Stepwise changes to a minibinder against a bacterial CHAP domain-containing protein

Target, CHAP domain-containing protein: MGRCPETSTRQTLRHIYTAEIGVREFTGHNDGARVQEYLQYVNLRGNFSYCGAFVCWNLGKAGINNPKNGWAPALFPANRVIWTRNTATDRGVIKIGDVFGIYFSELKRIGHCGFVDQWDGTWCITVEGNTSNPIRAGPSAQGVYKKKRLIKTIYQVADWITTKK

Starting minibinder: QLALFQRATDPLSQYRFLKVFGKEAGFTDEEVLIIVSAPDPADLKKRVKSVLKKKGVSDEQIKDAQDILDKYPGDYGIFFLLQDILKQ

Predicted structure:
Amino acid sequence: MGRCPETSTRQTLRHIYTAEIGVREFTGHNDGARVQEYLQYVNLRGNFSYCGAFVCWNLGKAGINNPKNGWAPALFPANRVIWTRNTATDRGVIKIGDVFGIYFSELKRIGHCGFVDQWDGTWCITVEGNTSNPIRAGPSAQGVYKKKRLIKTIYQVADWITTKK
Amino acid sequence: QLALFQRATDPLSQYRFLKVFGKEAGFTDEEVLIIVSAPDPADLKKRVKSVLKKKGVSDEQIKDAQDILDKYPGDYGIFFLLQDILKQ
């Protein structure tokens, strides 16, 4: 059982986003009742991309300050970034509930985000919305899933939970 | 056009749509890339203003574009500002 408020907050957040695993889109076009709840949290109505909204919704449910912005780059302001691929900067230990971002070279910026559930130096376990089921294929399989990713494919990690130094 | 843009469920598909839609609105592929590659919301607003000024877009339309970007995140803000320019 956790002793410090941050550890308890991270466990609460983990419980919240874990309960979302298995949310599925109806047609694979950013639809579904739960998907609309994520989007409504960031003041969007309709079939918008929702990976950032999913992150913001879960942070908000846990009482954590967040940008309330569904655009993935908004989750990685410099003052929240604790790790960037191929840099010597180490601003903290990556922990449960930190937010990862994936760089899309064609876009020249972060294009996808989700939660870090485990980080072991080579692999990470993630929970993400707006993604495909790693075991199943097809448009109806998009939704919220737990995934295993090589850390070398991750561009940045942001910490929204730890209070400022 | 919004329904067609929303069928693009990922950022790369949205970018490809915005290239085609941007061309209809008089934007080059380079101009669209400059805008969509903004690393944060504040930089997006700066890049949009700069591109629009260079293209001779009126101050009134530039203001409308900035208001749209305040309301809608990222690629959706870009879609709506292009739509607004096409209507003029």
């Amino acid at each position: 059982m956790g002793r410090c408020p941050e550890t308890s907050t991270r466990q609460t957040l983990r419980h919240i986003y874990t309960a979302e695993i298995g949310v599925r889109e109806f047609t694979g076009h950013n639809d579904g009742a739960r998907v609309q709840e994520y989007l409504q949290y960031v003041n969007l109505r309709g079939n918008f991309s929702y990976c950032g909204a999913f992150v913001c919704w879960n942070l908000g449910k846990a009482g954590i300050n967040n940008p309330k912005n569904g655009w993935a780059p908004a989750l990685f302001p410099a003052n929240r970034v604790i790790w960037t691929r191929n840099t010597a900067t180490d601003r903290g230990v990556i922990k449960i509930g930190d937010v990862f971002g994936i760089y899309f070279s064609e876009l020249k910026r972060i294009g996808h985000c989700g939660f870090v559930d485990q980080w072991d130096g080579t692999w990470c376990i993630t929970v993400e919305g707006n993604t495909s089921n790693p075991i199943r294929a097809g448009p109806s399989a998009q939704g919220v899933y737990k995934k295993k990713r090589l850390i070398k494919t991750i561009y940045q990690v942001a910490d929204w939970i730890t209070t400022k130094k | 056009q919004l329904a067609l843009f929303q069928r693009a469920t990922d950022p790369l598909s949205q970018y490809r749509f915005l290239k085609v839609f941007g061309k209809e609105a008089g934007f080059t592929d380079e101009e669209v890339l400059i805008i969509v590659s903004a690393p944060d919301p504040a930089d997006l607003k700066k890049r949009v203003k700069s591109v629009l000024k260079k293209k001779g877009v009126s101050d009134e339309q530039i203001k409308d574009a900035q208001d749209i970007l305040d309301k809608y995140p990222g690629d959706y803000g870009i879609f709506f500002l292009l739509q607004d320019i096409l209507k003029q």

All structures and effects on binding described here were predicted by computer, and none was measured.

1. The first round changed the binder's Q to M at position 6, R to K at 7, V to I at 36 and D to N at 75. Q6 had rested on target N47 and R7 had grazed H29, both from helix 1, while target R109 had held a hydrogen bond to the V36 backbone and a salt bridge to D75. Computed binding went down sharply, and the starting design remained the template. The variant could not be placed reliably on the target. Removing the charge that paired with R109 may have contributed, but no change was isolated.

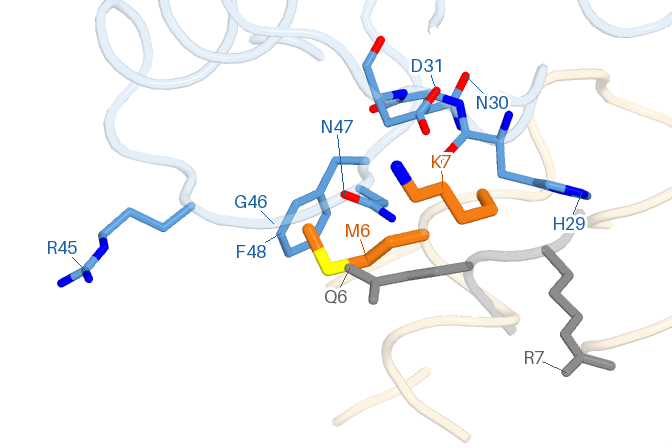
Q to M at position 6 and R to K at 7, laid onto the template's pose near target H29, N47 and F48, with old side chains gray, new ones orange and target residues blue. These views use one predicted model apiece and draw its polar contacts as dashes; the text follows the consensus of the predictions, so the two can differ.

2. Four changes were combined: Y to M at position 15, S to F at 37, D to T at 40 and Y to L at 76. Binder Y15 had lain against target E106 and L107, and Y76 against F48, with a hydrogen bond to the S49 backbone. S37 had only skirted target residues 107 to 109, and D40 had brushed W71. The variant scored far below the template in predicted binding and was dropped. No dependable complex emerged, possibly because two aromatic contacts and a hydrogen-bonding hydroxyl were removed together.

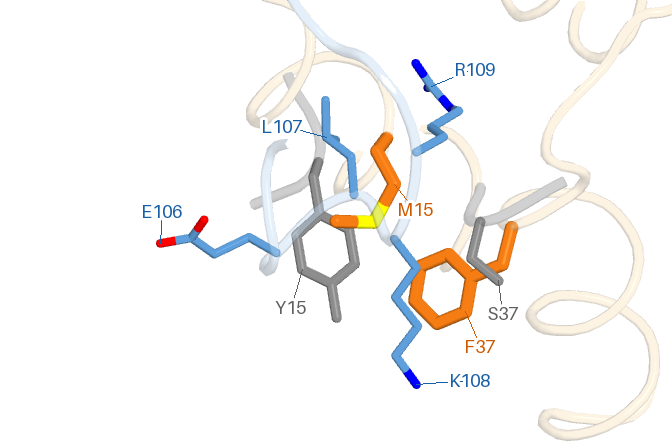
S to F at position 37 and Y to M at 15, with target E106, L107, K108 and R109.

3. This round introduced L to F at position 12, R to F at 16, S to A at 37 and D to E at 40. In helix 2, L12 had packed against target F104, E106 and L107, and R16 had formed a salt bridge with E106; S37 and D40 had been marginal contacts. Computed binding fell steeply, so the template was kept. The binder's position became uncertain. Phenylalanine cannot pair with the charge of E106, which offered one possible explanation.

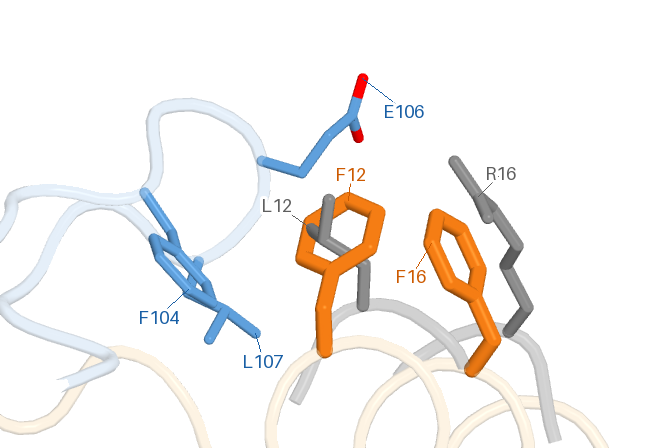
L to F at position 12 and R to F at 16, with target F104, E106 and L107.

4. A single change, A to G at position 38, altered a loop residue that had lightly touched target W71 and R109. Computed binding went far down, and glycine was not retained. No trustworthy pose was found. Such light contacts did not explain the loss, although glycine may have loosened the loop.

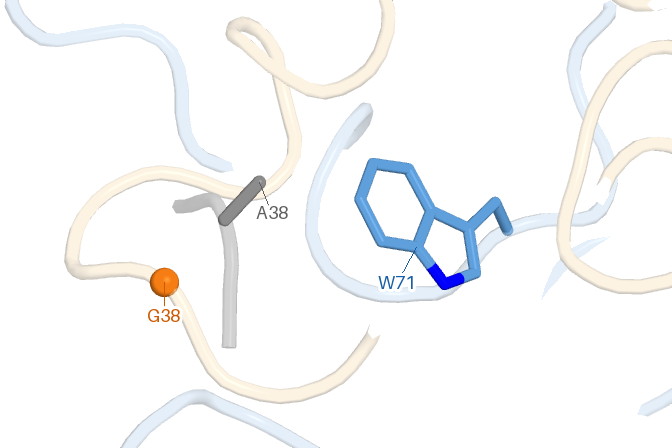
A to G at position 38, overlaid on the template's pose beside target W71.

5. The changes were R to L at position 7, D to S at 40, P to I at 41 and D to E at 75. Binder R7 and D40 had grazed target H29 and W71, respectively; P41, in helix 4, had sat on W71 and A74, and D75 had paired with R109. This variant scored below the template in predicted binding and was set aside. L7 and S40 kept the light contacts and E75 kept the salt bridge, but I41 packed only against W71, and binder L12 lost target F104. Reduced nonpolar packing was a plausible cause.

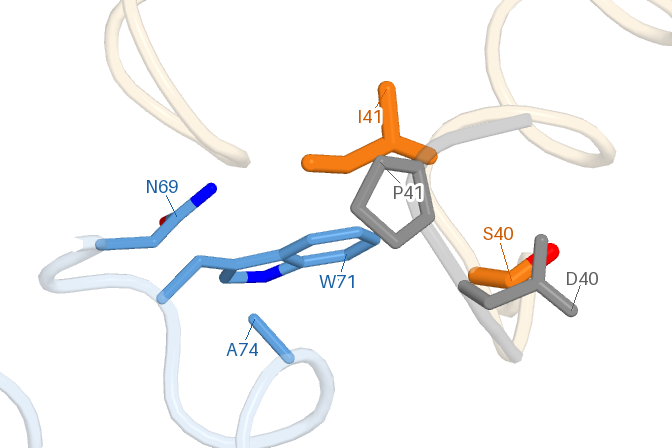
P to I at position 41 and D to S at 40, with target N69, W71 and A74.

6. The round combined L to K at position 12, L to I at 33, A to L at 38 and D to F at 75. L12 had covered target F104, E106 and L107, and D75 had paired with R109. L33 had lightly met E106 and K108, as A38 had W71 and R109. A large drop in computed binding left the template in place. The model gave no reliable arrangement. Placing a charge on a largely nonpolar patch and removing a salt bridge could each have hurt.

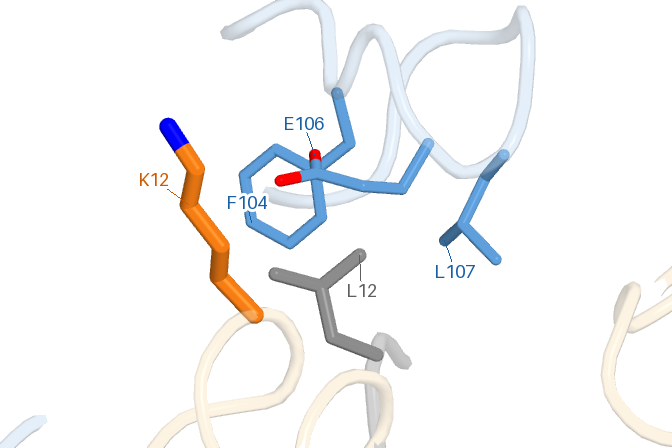
L to K at position 12, with target F104, E106 and L107.

7. The change A to Y at position 38 put an aromatic ring where a methyl group had skimmed target W71 and R109. The design scored far below the template in computed binding and was discarded. Its placement was unresolved; the loop may have had no room for a ring.

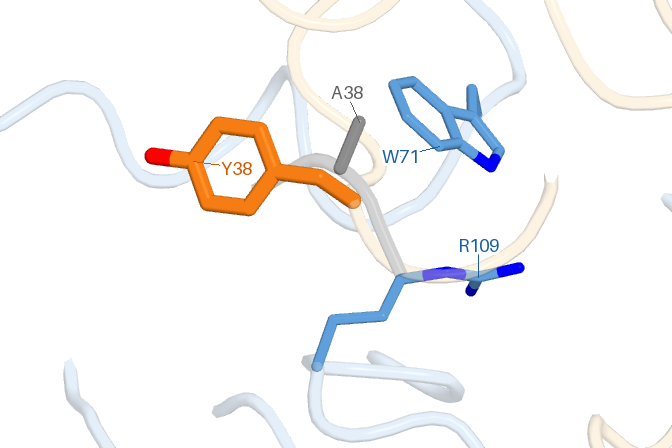
A to Y at position 38, superimposed on the template's pose near target W71 and R109.

8. The same alanine, at the edge of target W71 and R109, was changed from A to V at position 38. Computed binding went down heavily, and alanine stayed. Again no pose could be trusted. With smaller and larger residues both disfavored, the loop seemed to need alanine's size or backbone preference.

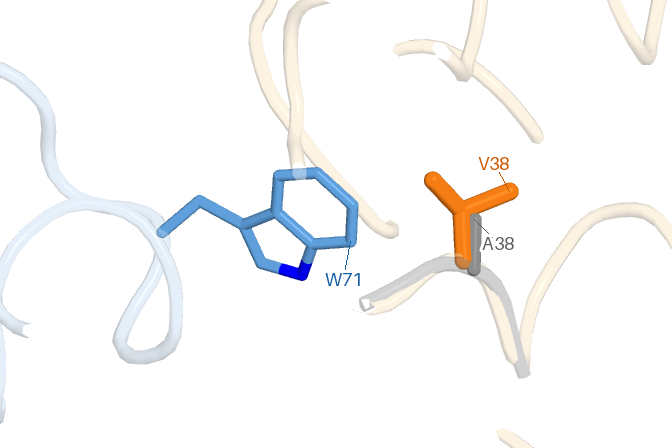
A to V at position 38, beside target W71.

9. The only change was L to I at position 12, where leucine had packed against target F104, E106 and L107. Computed binding went up, and this variant became the template. I12 touched the same three residues, so the contacts did not account for the gain. Branching closer to the backbone may have fitted the patch better while keeping it nonpolar.

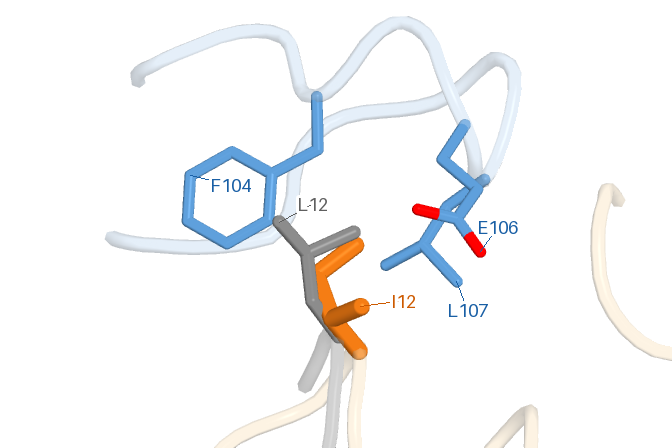
L to I at position 12, with target F104, E106 and L107.

10. Two changes were made, Y to V at position 15 and L to Q at 33. In the template, Y15 had lain on target E106 and L107, and L33, in helix 3, on K108. Predicted binding scored far below that of the template, and neither change was kept. V15 reached only L107, and Q33 merely brushed residues 106 to 108. Binder P11 gained packing on target L107, and S37 a hydrogen bond to its backbone, but these apparently did not make up for a shorter side chain at 15 and a polar one at 33.

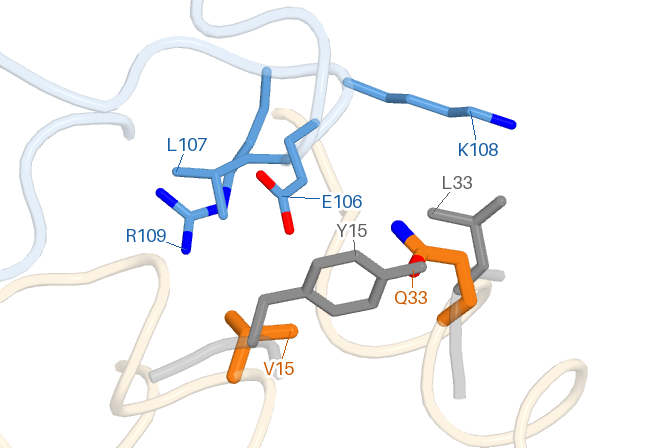
Y to V at position 15 and L to Q at 33, with target E106, L107, K108 and R109.

11. This round tested D to H at position 40, a loop site that had just touched target W71 and P73. Computed binding went down markedly, leaving the template unchanged. No credible complex was obtained, and the aspartate's sparse contacts did not explain why.

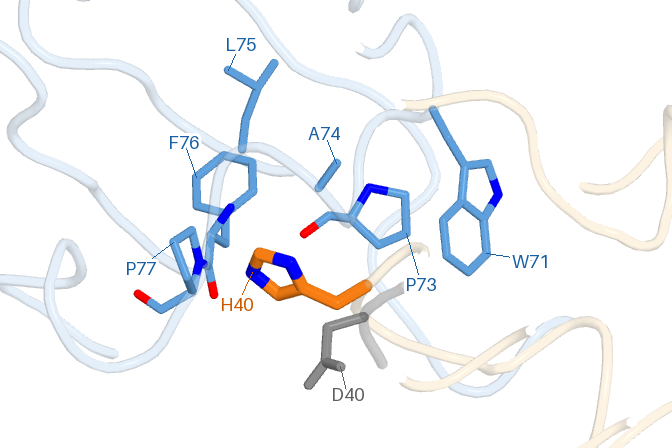
D to H at position 40, laid onto the template's pose near target W71, P73, F76 and P77.

12. The change was T to Y at position 9, in the loop after helix 1. T9 had packed against target H29 and N30, with a backbone hydrogen bond to S49. In computed binding the variant scored well below the template and was abandoned. Y9 kept H29 and the bond to S49, and traded packing on N30 for a backbone hydrogen bond. The binder shifted and its I12 lost target E106, suggesting that the ring could not be accommodated in the original pose.

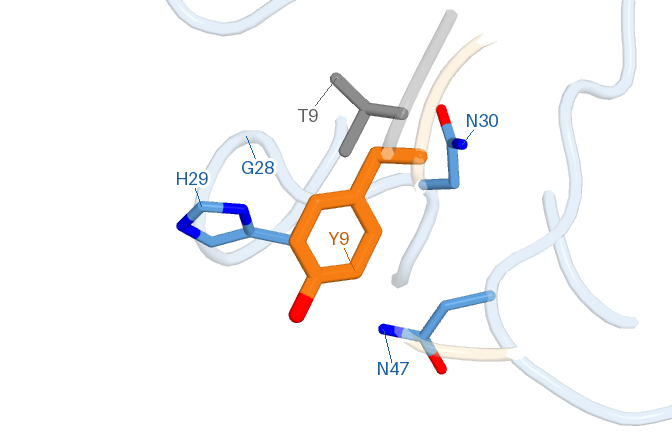
T to Y at position 9, with target G28, H29, N30 and N47.

13. The round paired Q to F at position 6 with D to H at 40. Q6 had rested on target N47, and D40 had grazed W71 and P73. Computed binding rose, and the pair entered the template. F6 packed against both N47 and F48, and H40 against P77. Binder Y72 also gained target F48, Y76 a hydrogen bond to S49, and P11 contact with L107, although I12 lost E106 and L107. Because H40 alone had lowered computed binding in round 11, F6 made the difference in this pairing, probably by building an aromatic cluster around target F48. Whether H40 helped alongside it was not established.

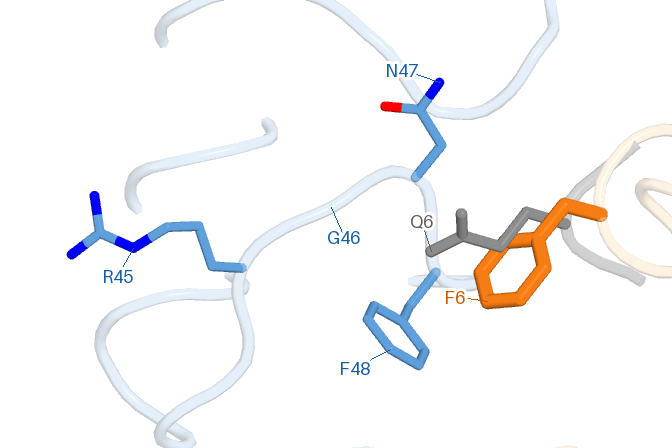
Q to F at position 6, with target R45, G46, N47 and F48.

14. The changes were T to D at position 9, V to I at 36, D to E at 75 and Q to N at 83. T9 now only skimmed target G28, H29 and S49; the V36 backbone and the D75 side chain had both engaged R109, and Q83 had made no lasting contact. The variant scored above the template in predicted binding and replaced it. D9 formed a hydrogen bond to H29, and E75 added one to W71 while keeping its salt bridge. I36 preserved the backbone bond, N83 stayed clear of the target, and binder P11 lost target G111. The new hydrogen bonds may have been responsible, but no change could be credited alone; I36 and E75 had each also appeared in a rejected variant.

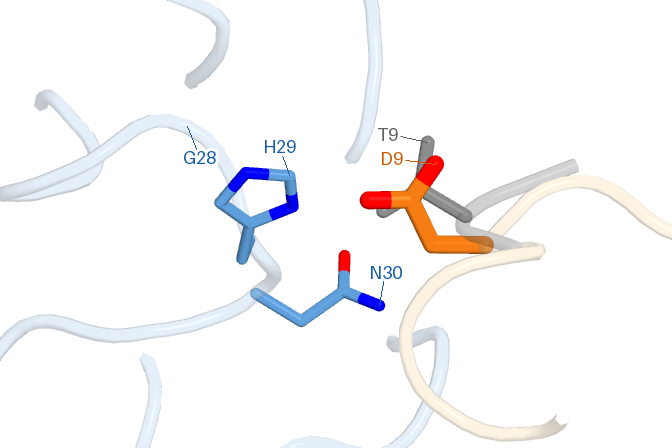
T to D at position 9, with target G28, H29 and N30.

15. The change F to L at position 80 altered a helix 6 residue that had only brushed target F48. Computed binding went down, and phenylalanine was kept. L80 made no persistent contact. Although the D9 backbone gained a hydrogen bond to target N30, binder Y72 lost target F48, and binder P73 lost target L44 and W71. The ring may therefore have supported the neighboring loop.

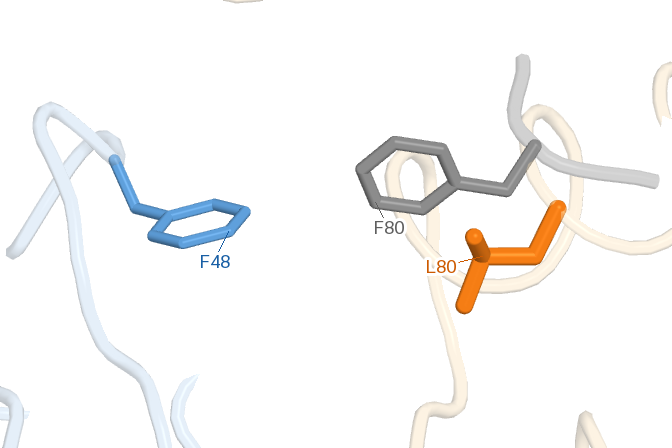
F to L at position 80, beside target F48.

The best design came from round 14 and carried F6, D9, I12, I36, H40, E75 and N83. It scored far above the start in computed binding, and its interface was modelled with confidence.

Final minibinder: QLALFFRADDPISQYRFLKVFGKEAGFTDEEVLIIISAPHPADLKKRVKSVLKKKGVSDEQIKDAQDILDKYPGEYGIFFLLNDILKQ

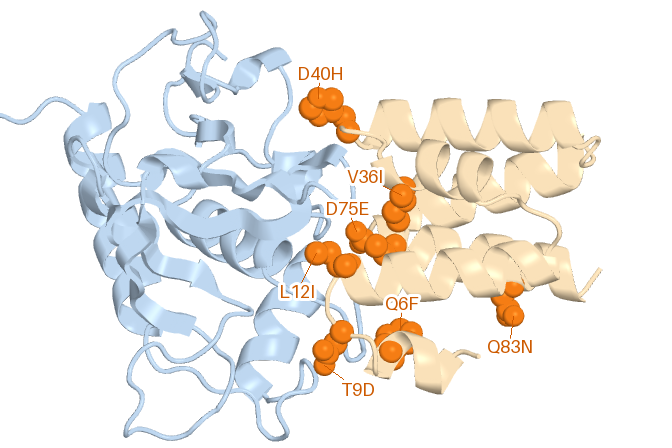
The whole final complex, with the target pale blue, the binder pale orange and side chains that differ from the start as orange spheres.

Overall, the predictions favored nonpolar packing on three target patches. Target F48 was met by aromatic binder residues F6, Y72 and Y76, with F80 nearby and Y76 also hydrogen-bonded to S49. The target segment from F104 to K108 was covered by binder P11, I12, Y15 and L33, with isoleucine preferred to leucine at 12. Target W71 was met by binder P41, L44 and P73. The favored design added polar partners: D9 and R7 for target H29, R16 for E106, H40 for the F76 backbone, and an acidic side chain at 75 together with the backbone at 36 for R109.

The predictions disfavored every tested replacement of binder A38, tyrosine at 9, leucine at 80, and histidine at 40 without F6. Variants that removed either salt bridge, replaced Y15, P41 or Y76, or put lysine or phenylalanine at 12 also scored lower in computed binding, although these changes were only tested alongside others.